Side-chain swaps in a nanobody against a DUF6922 domain-containing protein

The target was a DUF6922 domain-containing protein from Bacteroidota.

Target sequence: MDKRNISPKDFSPHLFWDVDAEKLDMLENKRIIIERVFTMGDLKDLKLLFLFYSKADIIQELKNAGSLDKKTLNFASFFFNLPKSDFKCYRKTQSNQAHWNY

Starting nanobody, numbered sequentially rather than by an antibody scheme: QVQLQESGGGLVQAGDSLRLSCAASGRTISDLNIGWFRQAPGKEREFVAASGVKIIYADSVKGRFTISRNNAKNTVYLQMNSLKPEDTAVYYCVASIATPDGTPYGGLEDWYWGQGTQVTVSS

Predicted complex (target, then binder):
Amino acid sequence: MDKRNISPKDFSPHLFWDVDAEKLDMLENKRIIIERVFTMGDLKDLKLLFLFYSKADIIQELKNAGSLDKKTLNFASFFFNLPKSDFKCYRKTQSNQAHWNY
Amino acid sequence: QVQLQESGGGLVQAGDSLRLSCAASGRTISDLNIGWFRQAPGKEREFVAASGVKIIYADSVKGRFTISRNNAKNTVYLQMNSLKPEDTAVYYCVASIATPDGTPYGGLEDWYWGQGTQVTVSS
């Protein structure tokens, strides 16, 4: 798929279950898109993410995310070979959303 | 502030039906996007169905599960038909604030979760 033709509608619909995907913009809403793919995306979604965004942009958005569940933080840390301490949400005490974090 | 309470889980046999309920308080469900996720032991939490701007189903449940709303009871339902052993999981109701134009409201930290209800399907 050509990078210039990638839109939010090309991703799995369940990633955006709570929004109108037609209202999302790849540039203005990049943090939500990157977070959703790392949290609940499949392999196809991850490939699309890297076709559109640079590795540096993906890392920066994940590092600055306000909340990532423990599984997603571990995955991002492993995938990019970055210490968990690079991530803002790790340095903050985890929020009380225990059912998602086990 | 939104609180969600799931109910209707239980032990059933393959081929049976169950209806899960998600009763909301703190806001009317007309102001909420409401969905269902499930998590089997040792597996990742996965999307099941949602009633938001559109109704969306995971491929694994499409045609078997139906999500619906009862505004008068402030409750969302998941009708689960033709249950299979692989549907065994804790089912979680989740809500986010609906915006009038369908744009995002906050991030993952702004979702509200229920405590979960166990569904077990024996063969």

Every structure and binding effect described here was predicted by computation, not measured.

The first variant, D110N/W111D, had lower predicted affinity than the starting design, which remained the incumbent. In CDR3, W111 had rested against target W17 and R36 and hydrogen-bonded to target D18. Aspartate formed a salt bridge with R36 but gave up the ring and put a negative charge beside D18, probably a poor trade. Binder position 110 made no lasting contact either way.

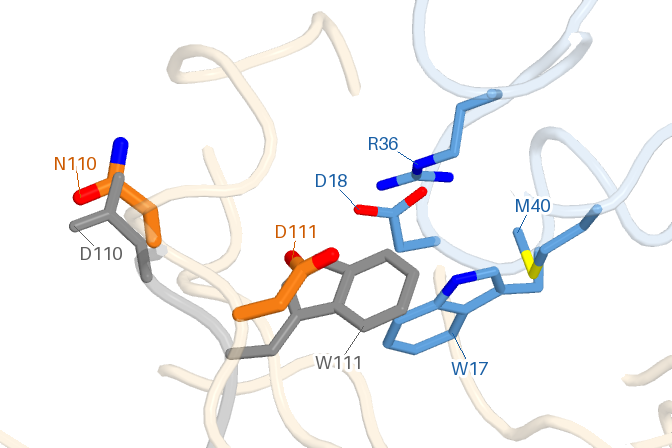
D110N/W111D near target W17, D18 and R36, with old side chains gray, new ones orange and target residues blue. Here and below, any dashes link polar atoms that lie close in one sampled model; only those that persist from model to model count as bonds in the text.

With T103L/L108I in CDR3, the modelled interface improved, and this variant became the incumbent. Threonine had leaned on target K23, whereas leucine brushed target V19, K23, L24 and N29. Isoleucine kept the contacts with target R36 and T39. A few contacts were lost elsewhere, so the gain had no clear structural explanation.

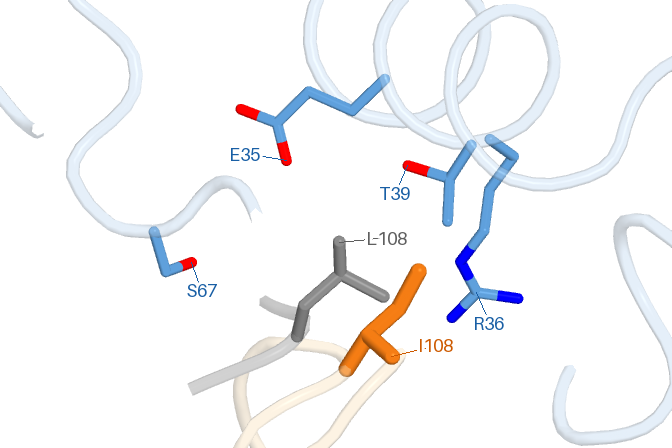
L108I beside target E35, R36, T39 and S67.

K54H/W111Y lowered predicted affinity. Tyrosine kept the contacts with target W17 and D18 and added a hydrogen bond to target R36, but lost the tryptophan's packing against target M40. The smaller ring may have filled this space less well. In CDR2, histidine only grazed the target, much as lysine had.

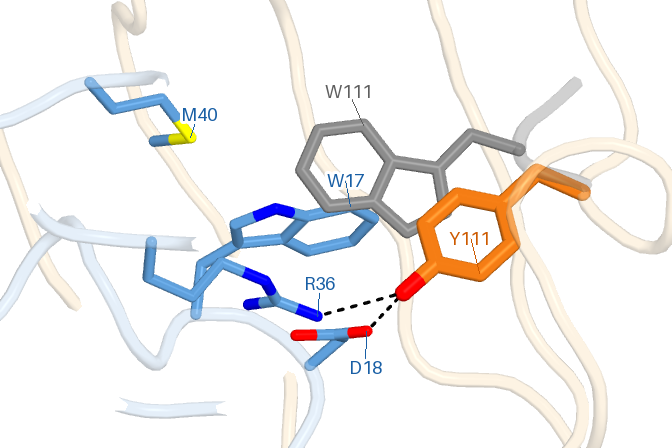
W111Y among target W17, D18, R36 and M40.

The modelled interface deteriorated with V53E/S96K. In CDR3, lysine replaced the serine's hydrogen bond to target D18 with a salt bridge, but sat near the positive target R36, and binder W111 lost its own bond to D18. Those costs may have outweighed the new ion pair. The CDR2 glutamate kept the valine's contact with target D20 and added target V19.

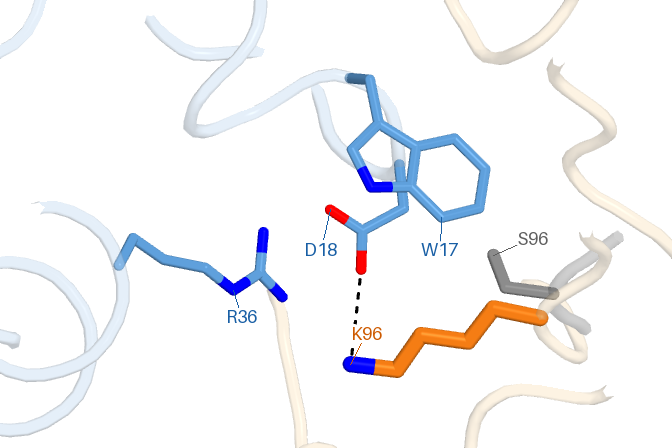
S96K with target W17, D18 and R36.

Predicted affinity was much lower for G35N/D101E. Asparagine pressed against target W17, which the CDR1 glycine had only skimmed, and framework residues F37 and F47 lost their contacts with that ring. This suggested that a side chain here disturbed the aromatic packing. The CDR3 glutamate gained a backbone hydrogen bond to target K23.

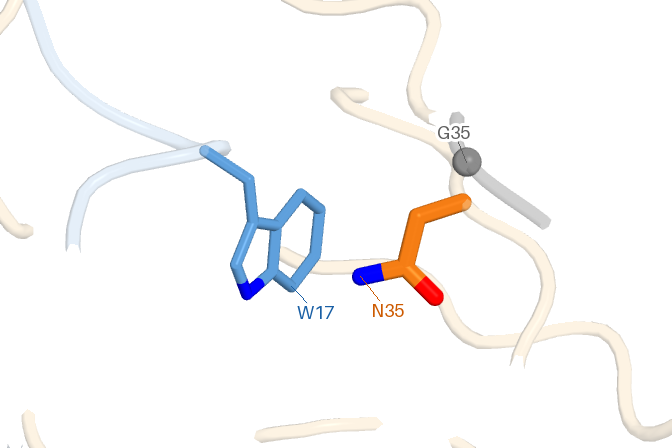
G35N next to target W17.

V94Y/E109R, both in CDR3, made the modelled interface deteriorate sharply. Valine had lain against target W17, and glutamate had hydrogen-bonded to target S67. The variant could not be placed reliably on the target, so crowding by tyrosine and harm from the charge reversal were only possibilities.

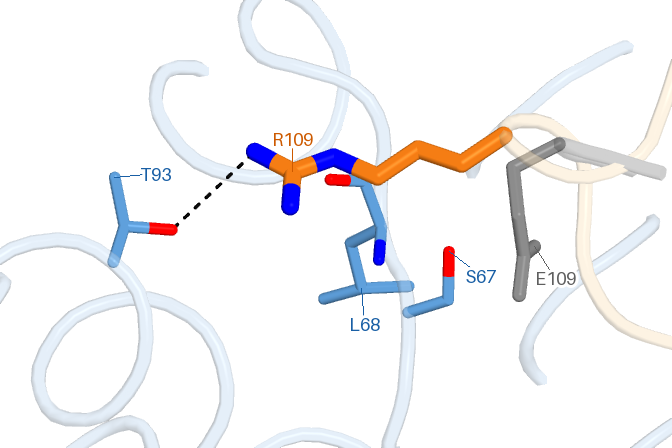
E109R with target S67, L68 and T93.

I56F/W111L gave far lower predicted affinity and no dependable model of the complex. Binder W111 had contacted target W17, D18 and M40, and a leucine side chain could not supply its hydrogen bond to D18. The CDR2 isoleucine had lightly touched target P13 and W17, and the larger phenylalanine may also have contributed.

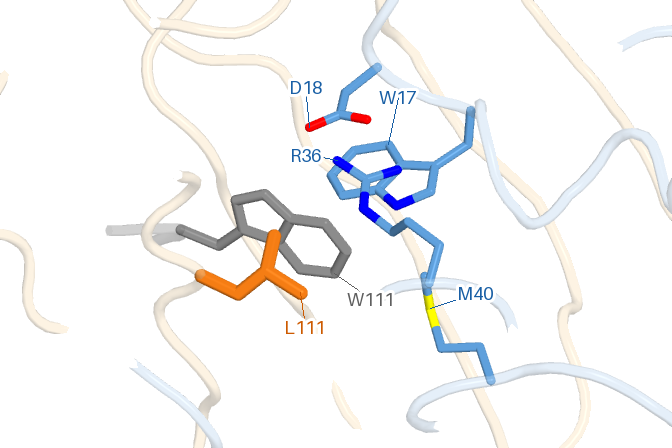
W111L with target W17, D18, R36 and M40.

With A50M/A95S, the modelled interface deteriorated greatly. The CDR2 methionine met target W17 as alanine had, and position 95 in CDR3 still only grazed it. However, binder W111 lost its hydrogen bond to target D18, and binder E109 its packing against target S67. Extra bulk beside W17 may have shifted the fit.

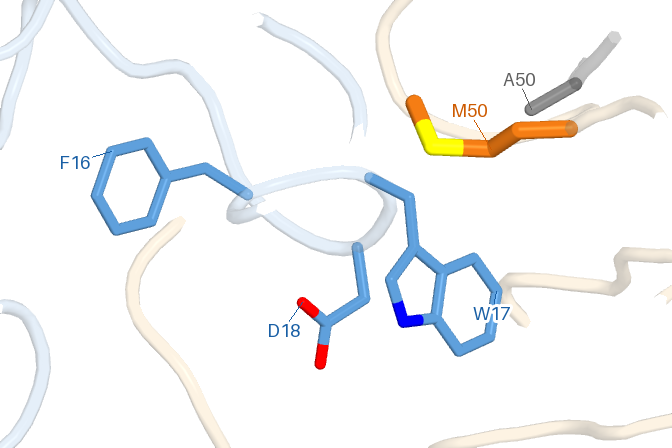
A50M beside target F16, W17 and D18.

For A50V/P104L, predicted affinity was far lower. Valine stayed against target W17, but binder F47 lost contact with that ring, again suggesting limited room. In CDR3, leucine kept the proline's contact with target V19 but not with target I32. The effects of the two swaps could not be separated.

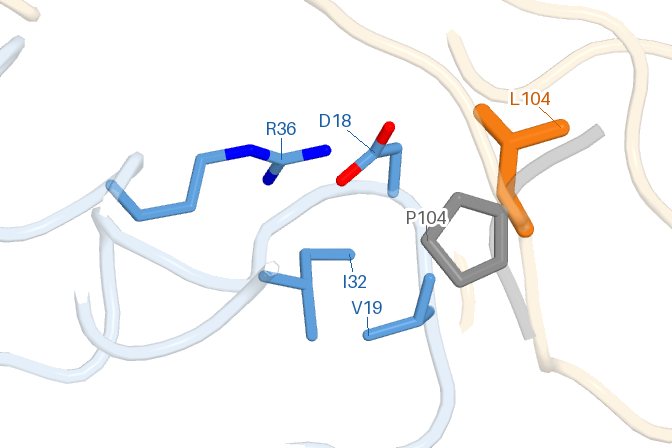
P104L near target V19, I32 and R36.

The CDR1 pair I34L/G35L lowered predicted affinity steeply. Both original residues had been at the fringe of target W17, and no trustworthy arrangement emerged for the variant. As with G35N, filling the space left by glycine was a plausible cause.

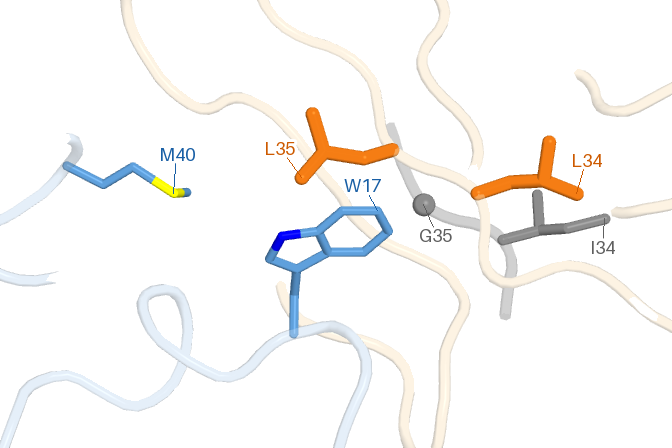
I34L/G35L with target W17 and M40.

The modelled interface deteriorated severely with A50Y/A95S, and the binder's placement became uncertain. Binder A50 had sat directly against target W17, with binder A95 only just reaching it. Three larger residues at position 50 had now fared badly, consistent with a tight space, although each came with a second swap.

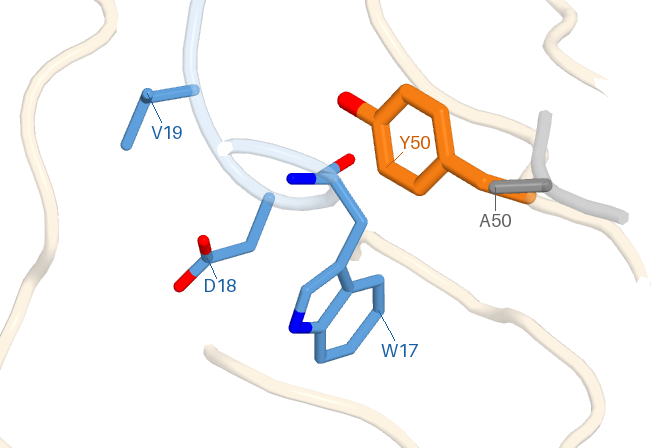
A50Y with target W17, D18 and V19.

P104V/G107S had higher predicted affinity and became the incumbent, with T103L/L108I retained. The new CDR3 serine packed against and hydrogen-bonded to target S67, which glycine had hardly reached. Valine lost the proline's packing against target V19 and I32, but binder L103 settled onto target L24 and binder I56 onto target W17. Binder D101 also regained a backbone hydrogen bond to target K23. The added hydroxyl, a loop freed from proline, or both may have been responsible.

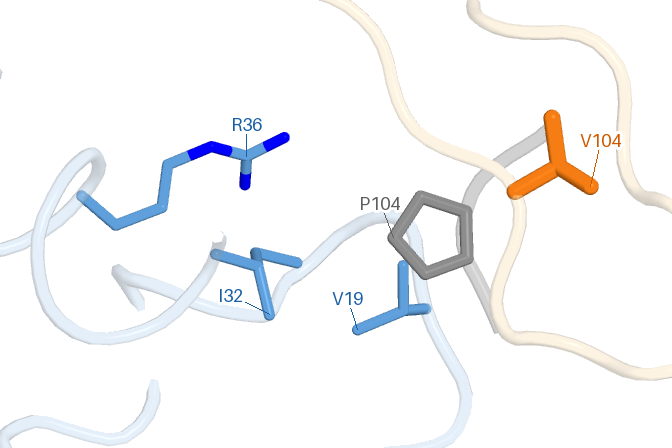
P104V near target V19, I32 and R36.

Predicted affinity fell far below the new incumbent's with L103D/G106S. Leucine had covered target K23 and L24, whereas aspartate held no stable contact, perhaps because a short, charged side chain suited their hydrocarbon surfaces poorly. Serine preserved the glycine's backbone hydrogen bond to target R36, but binder G102 and Y105 lost their bonds to target D20 and E35, respectively.

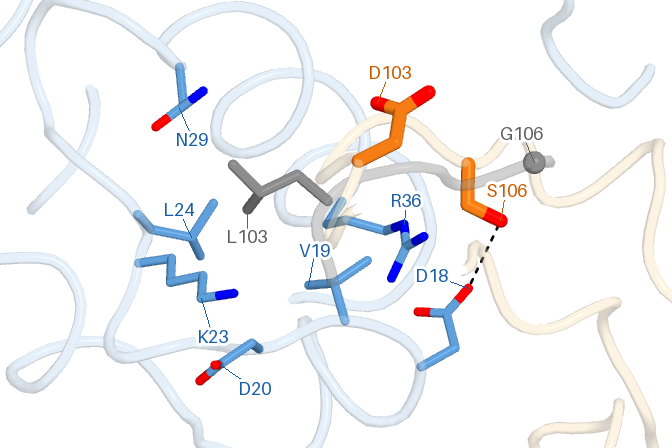
L103D/G106S with target D20, K23, L24 and R36.

N33D/G52A caused a large deterioration of the modelled interface. The CDR1 asparagine had touched target W17 and D18 and hydrogen-bonded to the D18 backbone. Aspartate kept only the packing against D18, plausibly because it lacked the amide donor and brought a like charge. Position 52 in CDR2 stayed in marginal contact with W17.

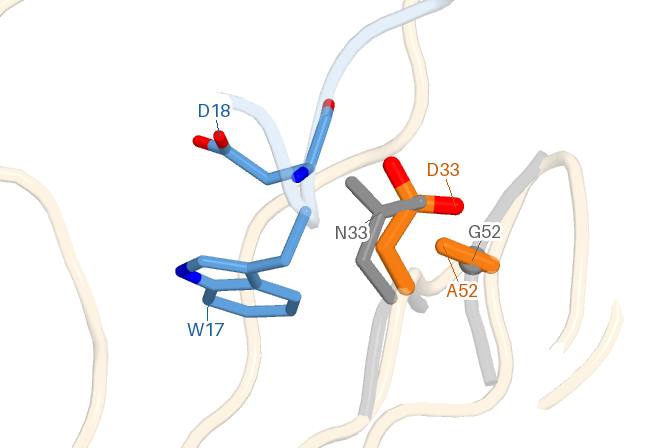
N33D/G52A beside target W17 and D18.

L103T/Y105T left predicted affinity much lower. Leucine had contacted target K23 and L24, while the CDR3 tyrosine had lain against target I32 and E35, in a helix, and hydrogen-bonded to E35. Neither threonine held a lasting contact, probably because both were too short.

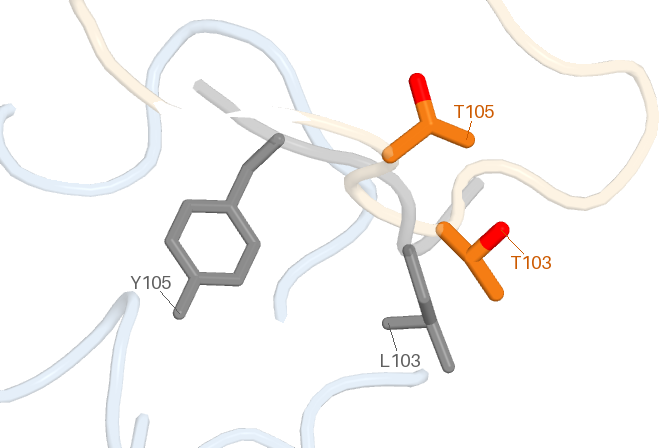
L103T/Y105T, with the old binder laid onto the new pose.

Under Y105T/W111D, the modelled interface deteriorated heavily. Threonine again lost the tyrosine's hold on target I32 and E35. Aspartate gave up the tryptophan's packing against target W17 and M40 and replaced its hydrogen bond to target D18 with likely repulsion.

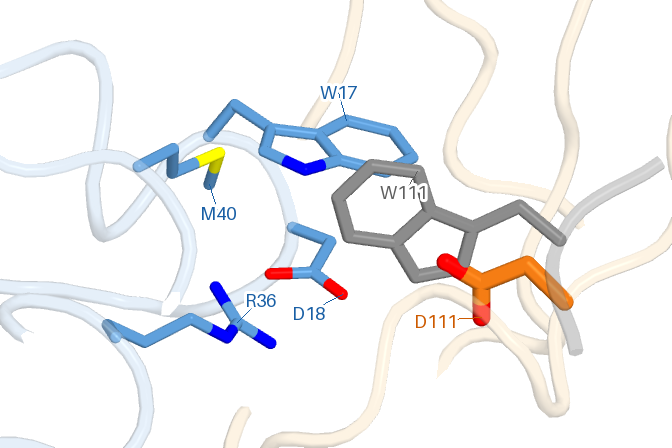
W111D among target W17, D18, R36 and M40.

The best design overall carried T103L/P104V/G107S/L108I, all in CDR3. Its predicted affinity was far higher than the starting nanobody's, and its interface was modelled with confidence.

Final sequence: QVQLQESGGGLVQAGDSLRLSCAASGRTISDLNIGWFRQAPGKEREFVAASGVKIIYADSVKGRFTISRNNAKNTVYLQMNSLKPEDTAVYYCVASIATPDGLVYGSIEDWYWGQGTQVTVSS

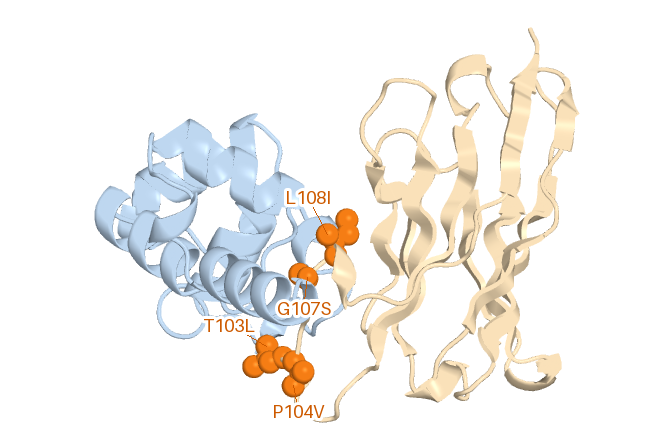
The final complex, with the target pale blue, the binder pale orange and the side chains that differ from the start as orange spheres.

The predictions favored a binder that enclosed target W17 without crowding it, using N33, F47, A50, I56, V94 and W111, with glycine at position 35. Target D18 was best met by neutral hydrogen-bonding partners, binder N33 and W111, the latter also reaching target M40. Along CDR3, the preferred design had a hydrophobic L103 against target K23 and L24, an aromatic, hydrogen-bonding Y105 against target I32 and E35, and a small polar S107 at target S67, alongside V104 and I108.

The predictions disfavored extra bulk at binder positions 35, 50 and 94, charges near target D18 at binder positions 33, 96 and 111, short polar residues at 103 and 105, and every replacement tried for W111. Because swaps always came in pairs, these preferences for individual positions remained inferences.